Tuning a nanobody against the LktB peptidase domain

The target is the peptidase C39 domain of LktB, the leukotoxin translocation ATP-binding protein of Mannheimia haemolytica.

Target sequence: MEANHQRNDLGLVALTMLAQYHNISLNPEEIKHKFDLDGKGLSLTSWLLAAKSLALKAKHIKKEISRLHLVNLPALVWQDNGKHFLLVKVDTDNNRYLTYNLEQDAPQILSQDEFEACYQGQLILV

Starting nanobody, numbered sequentially rather than by an antibody scheme: QVQLQESGGGLVQAGGSLRLSCAASGYNFVFASHGWYRQAPGKEREFVAAIGPLGNTYYADSVKGRFTISRDNAKNTVYLQMNSLKPEDTAVYYCAASLVDDFERRTYWGQGTQVTVSS

All structures and binding changes here come from a computer model that rates predicted interfaces, and none is measured.

The first mutant, P53K, replaces a proline in the nanobody's CDR2 loop that rests against the target's M17 and Y100. It scores far below the starting design, which remains the template, the best design so far and the one each mutant is built on. The lysine reaches both residues and hydrogen bonds to Y100, but the nanobody shifts on the target, and its L54 loses a backbone hydrogen bond to target D105. A long, charged side chain probably cannot fit here without displacing its neighbors.

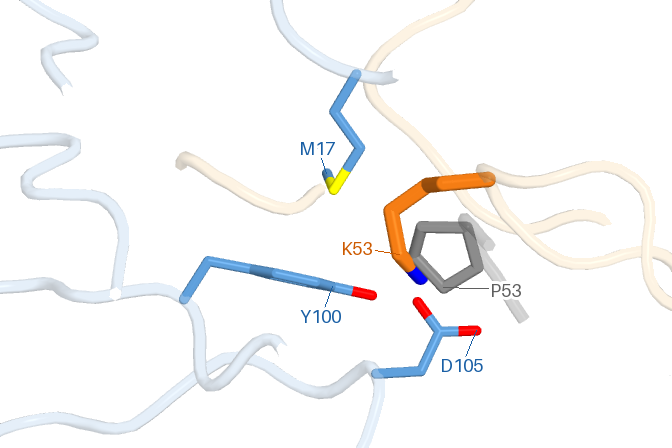
P53K, with the old side chain in gray, the new one in orange, and target residues M17, Y100 and D105 in blue. In every panel, a dashed line is a polar contact in that particular model; some don't hold up in repeat predictions, and the text doesn't count them.

Y58D swaps a CDR2 tyrosine that has no consistent contact with the target for an aspartate. The mutant scores about level with the template and is not kept. The aspartate finds no partner either, which may be why so different a side chain matters so little.

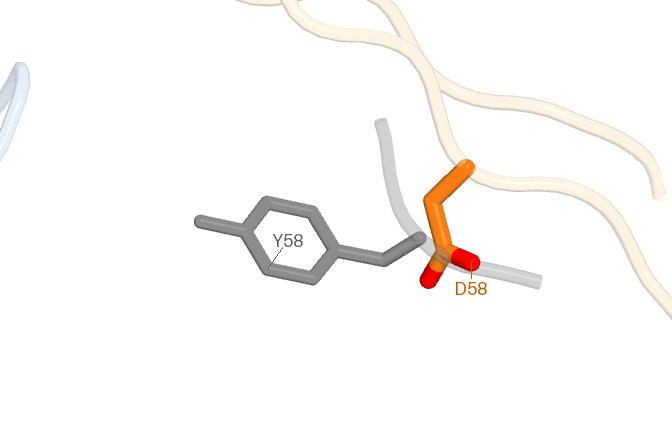
Y58D, with no target residue near enough to be drawn.

P53H puts a histidine in place of the proline lying against target M17 and Y100. It underperforms the template in silico. The histidine touches Y100 and hydrogen bonds to it, but the binder moves again, and its L54 loses both the bond to target D105 and its contacts with V13 and M17. As with lysine, a new hydrogen bond does not seem to repay the cost of extra bulk.

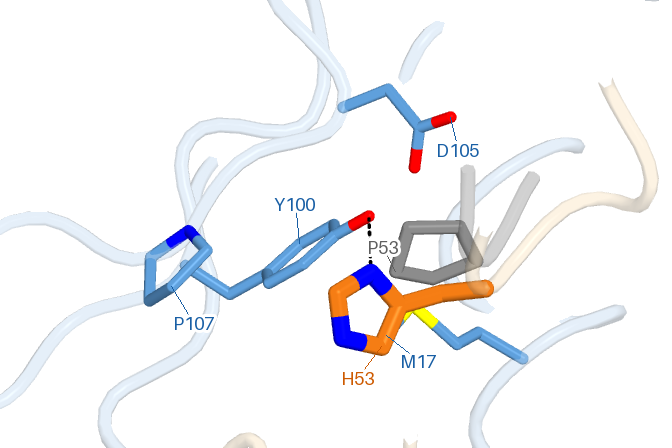
P53H beside target residues M17, Y100, D105 and P107.

L54N changes that CDR2 leucine, which nestles among the target's V13, M17, Y100, L102 and D105. By the score, the two designs are about equal, and the leucine stays. Asparagine gives up M17 and Y100, but it keeps the backbone bond to D105 and adds a hydrogen bond to the backbone of L102. The polar gain plausibly offsets the lost hydrophobic contact.

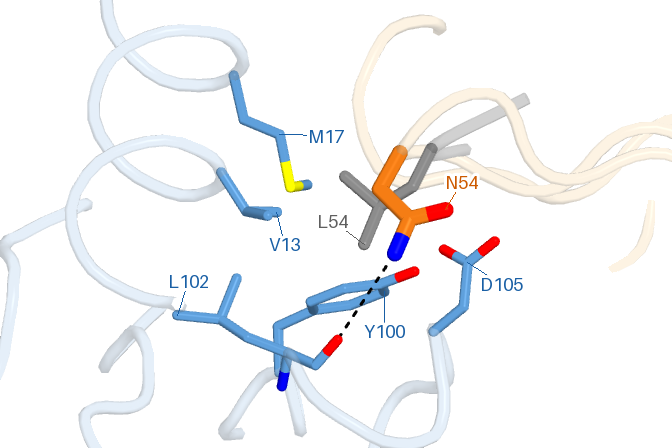
L54N among target residues V13, M17, Y100, L102 and D105.

In N56Y, a CDR2 asparagine that hydrogen bonds to target D105 becomes a tyrosine. This mutant is inferior by the score. The ring lies against target R7 and D105, and the hydrogen bond now goes to R7. Over in CDR1, V30 slips off target Q20 and F31 off target V88, so fitting the larger residue may strain other parts of the interface.

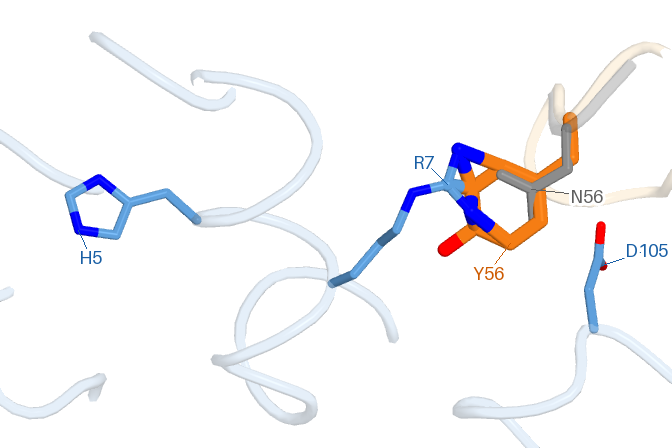
N56Y with the target's H5, R7 and D105.

T57V exchanges a hydroxyl for a methyl group on a CDR2 residue that makes no lasting contact with the target. It performs much like the template in silico and is set aside. The valine also stays off the target, and although the neighboring N56 picks up a hydrogen bond to target R7, that brings no clear benefit.

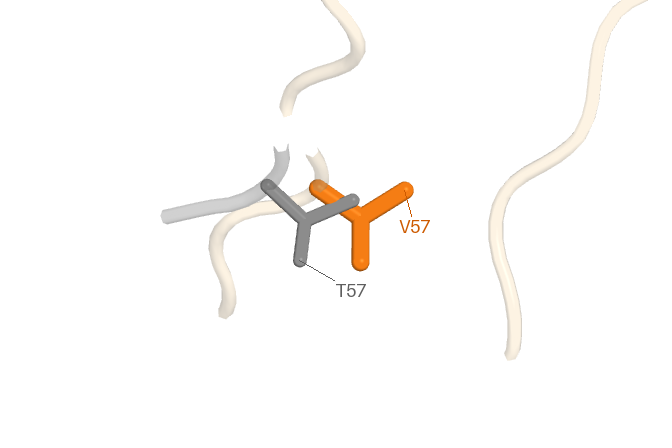
T57V, with no target residue close enough to show.

N28D/A32G makes two mutations in CDR1, where N28 only grazes target Y21 and A32 has no regular partner. The pair scores above the template and takes its place. D28 now settles against Y21, while G32 remains out of contact. The closer fit at Y21 could be responsible, or glycine could let the loop relax around the nanobody's F31. Since the mutations arrive together, neither can take the credit alone.

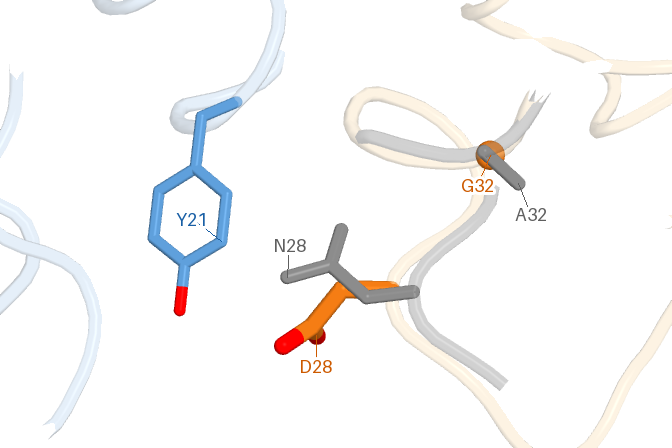
N28D/A32G with target residue Y21.

D28V/L54E replaces the new aspartate on target Y21 along with the leucine that touches target V13, M17, Y100, L102 and D105. In silico, it underperforms by a wide margin. V28 still meets Y21, and E54 keeps the leucine's partners and adds a salt bridge to target R7. However, its negative charge sits close to that of D105, and the binder's F31 loses target L86 and V88. Charge repulsion in a partly hydrophobic site is a likely cause, though the valine may share the blame.

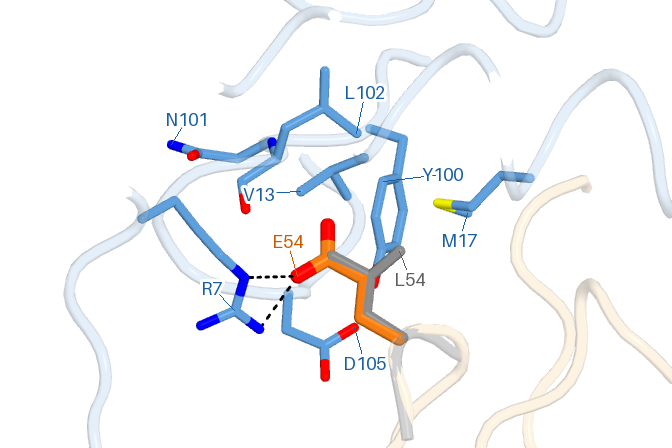
The L54E mutation amid target residues including R7, V13, M17, Y100, L102 and D105.

V30F enlarges a CDR1 valine that, in the current template, leans on target Y21. The score hardly moves, so the valine is retained. Phenylalanine spreads across target M17, Q20 and Y21, but the binder's D28 comes off Y21 and its framework residue N73 loses a hydrogen bond to Q20. The ring appears to gain its contacts at the expense of its neighbors.

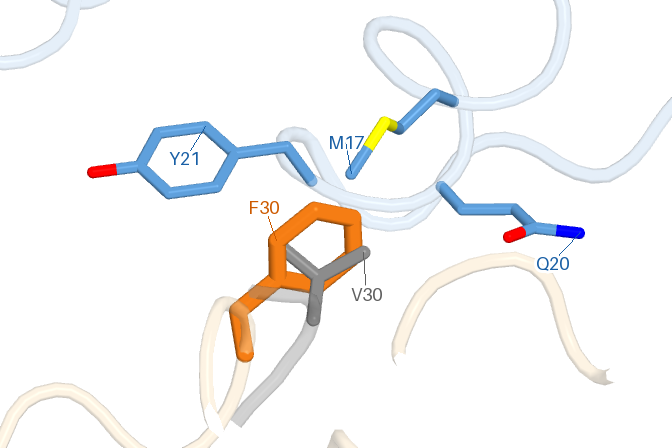
V30F next to the target's M17, Q20 and Y21.

D28F/G55F introduces two phenylalanines, one for the aspartate on target Y21 and one for a CDR2 glycine that just brushes target D105. The result is far inferior by the score. Neither ring finds a firm seat: F28 leaves Y21 and only skims target V88, while F55 makes glancing contact with the target's N-terminal residues, Q20 and D105. Poorly packed bulk and the loss of a flexible glycine are both plausible costs, and this mutant cannot separate them.

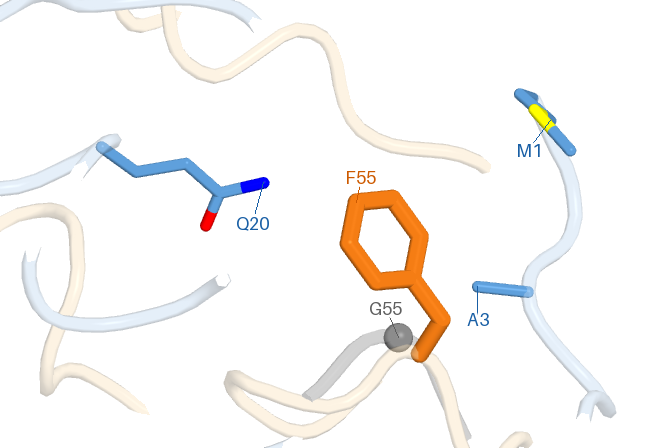
The G55F mutation with target residues M1, A3 and Q20.

F103I alters CDR3, where the phenylalanine lies across the target's strands at K89, V90, D91, R96, Y97 and L98. It scores far below the template. Isoleucine holds on to D91, R96 and L98 and touches I109, but no longer reaches K89, V90 or Y97. This surface seems to need a broad, flat ring, which a branched aliphatic side chain cannot imitate.

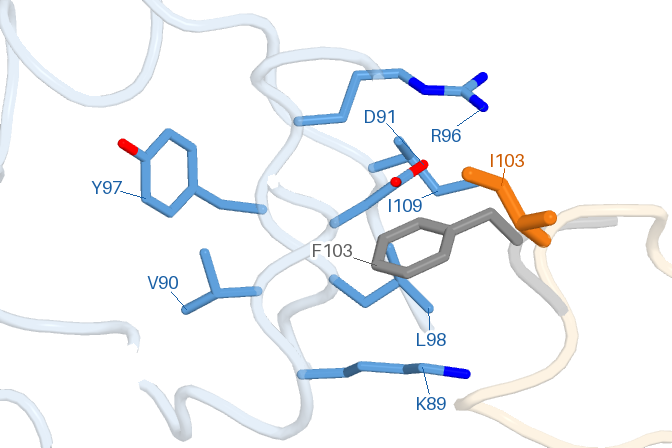
F103I against target residues K89, V90, D91, R96, Y97, L98 and I109.

N56A trims the asparagine that, in this template, hydrogen bonds to both R7 and D105 of the target. The mutant roughly ties with the template and is not carried forward. Alanine loses both bonds and keeps only a faint contact with D105. Those bonds may be worth little, as often happens where water can supply the same interactions.

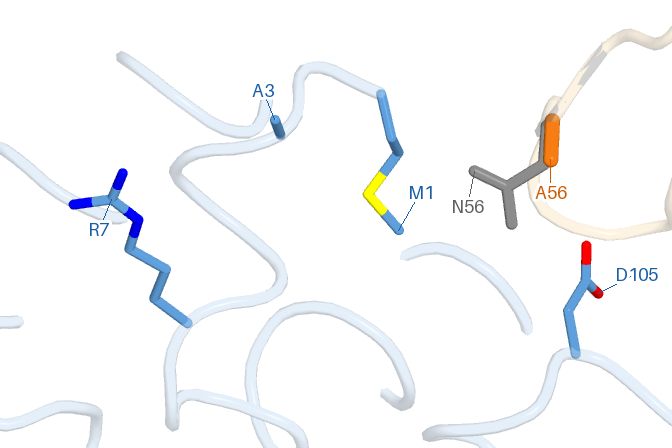
N56A with the target's M1, A3, R7 and D105.

G52T adds a small polar side chain to a CDR2 position that scarcely reaches target D105. It outperforms the template in silico, and T52 joins D28 and G32 in the new template. The threonine fits against D105 and hydrogen bonds to it, with no contacts lost elsewhere. It probably fills unused space while offering the carboxylate a well-placed hydroxyl.

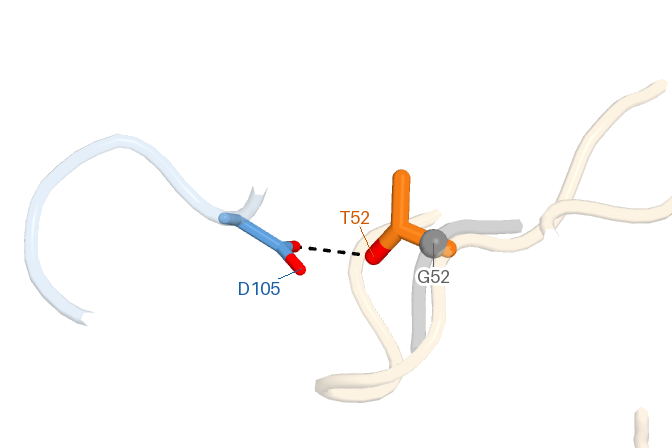
G52T beside target residue D105.

L54I moves the branch point of the leucine set among target V13, M17, Y100, L102 and D105. Neither version is clearly superior by the score, and the template keeps leucine. Isoleucine lets go of M17 but preserves the other contacts, including the backbone bond to D105. Together with L54N, this suggests that the site accepts several uncharged side chains of similar size.

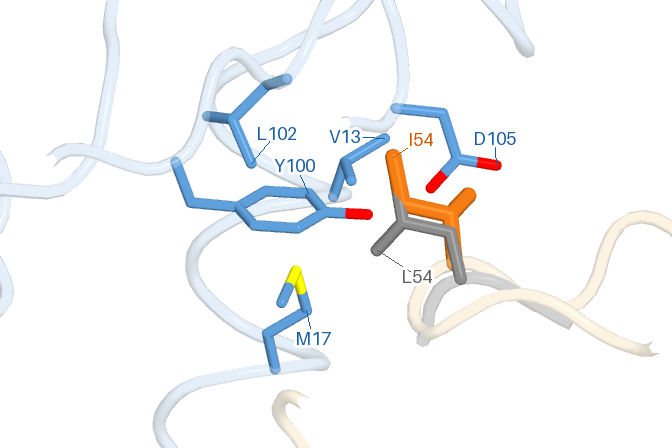
L54I among the target's V13, M17, Y100, L102 and D105.

P53G removes the proline ring, whose only target partner in this template is Y100. The mutant scores slightly above the template and replaces it. The glycine backbone hydrogen bonds to Y100, and the binder's F31 gains contact with that tyrosine as L54 loses it. Glycine is more flexible than proline and has a free backbone NH, either of which could help the main chain approach Y100.

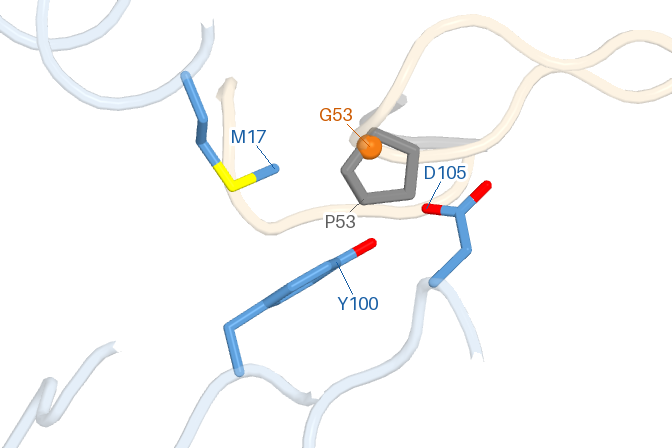
P53G with target residues M17, Y100 and D105.

F103L puts leucine in place of the CDR3 ring that covers target K89 to D91 and R96 to L98. By the score, it is inferior to the template. Leucine touches only D91, R96 and L98, and the nearby binder residue R105 loses its hydrogen bond to the backbone of target P107. Both aliphatic replacements miss K89, V90 and Y97, which strengthens the case that hydrophobicity alone is not enough here.

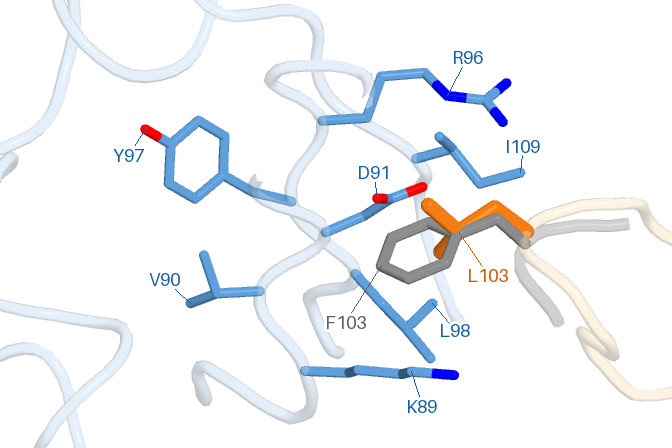
F103L facing the target's K89, V90, D91, R96, Y97, L98 and I109.

G53A adds a methyl group to the glycine whose backbone bonds to target Y100. This mutant underperforms in silico. Alanine touches Y100 without the hydrogen bond, and the tyrosine again contacts the binder's L54 rather than F31. The arrangement resembles the one with proline, so even a methyl group may keep the backbone from its closer approach.

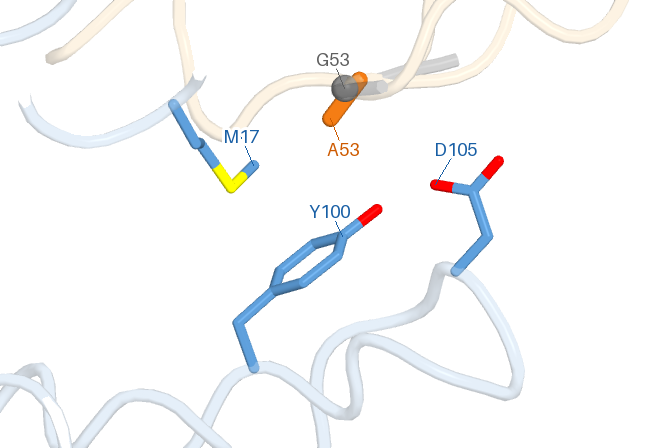
G53A near target residues M17, Y100 and D105.

G53A/Y58D pairs the same change to the glycine on target Y100 with replacement of the binder's Y58, which has no stable target contact. It scores about the same as the template, which stays in place. A53 again trades the hydrogen bond for simple contact with Y100, and D58 remains off the target. The contacts do not explain why the pair fares better than G53A alone, so glycine's advantage over alanine deserves some caution.

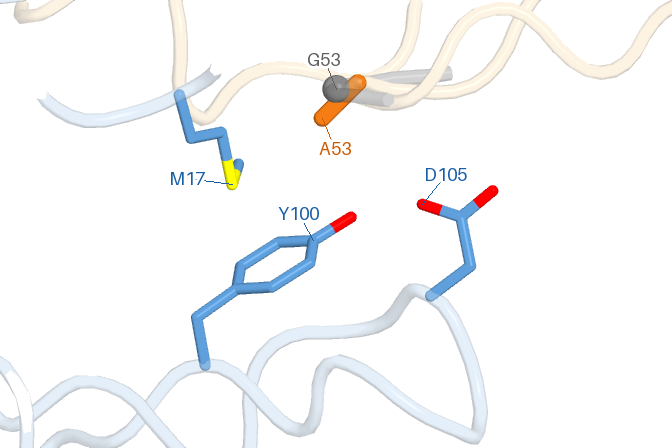
The G53A mutation of the double mutant, with target residues M17, Y100 and D105.

The best design overall is N28D/A32G/G52T/P53G. It scores far above the starting nanobody, and its interface is predicted with confidence.

Final sequence: QVQLQESGGGLVQAGGSLRLSCAASGYDFVFGSHGWYRQAPGKEREFVAAITGLGNTYYADSVKGRFTISRDNAKNTVYLQMNSLKPEDTAVYYCAASLVDDFERRTYWGQGTQVTVSS

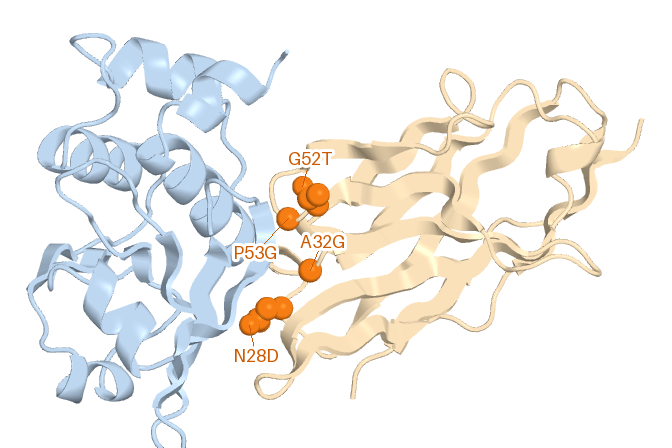
The whole final complex, with the target in pale blue, the nanobody in pale orange, and side chains that differ from the start as orange spheres.

Against this target, the predictions favor a binder with two aromatic anchors. In CDR3, F103 covers the target's strands from K89 to D91 and R96 to L98, supported by V100 on target L98, P107 and I109 and by R105 bonding to the backbone of P107. In CDR1, F31 sits among target M17, Y21, P74, L86, V88 and Y100, although its importance is inferred from contacts alone. Beside it, D28 and V30 rest on target Y21, with D28 and G32 favored as a pair, while framework N73 bonds to target Q20.

In CDR2, the predictions favor a compact fit around target Y100 and D105: threonine at 52 to hydrogen bond with D105, a very small residue at 53, preferably glycine, and a medium-sized, uncharged side chain at 54. Position 56 tolerates alanine, and 57 and 58 are largely indifferent to the changes tried. For predicted binding, the things to avoid are an aliphatic replacement for F103, bulky residues at 53 or 56 and, on the less certain evidence of double mutants, a negative charge at 54 or large rings at 28 and 55.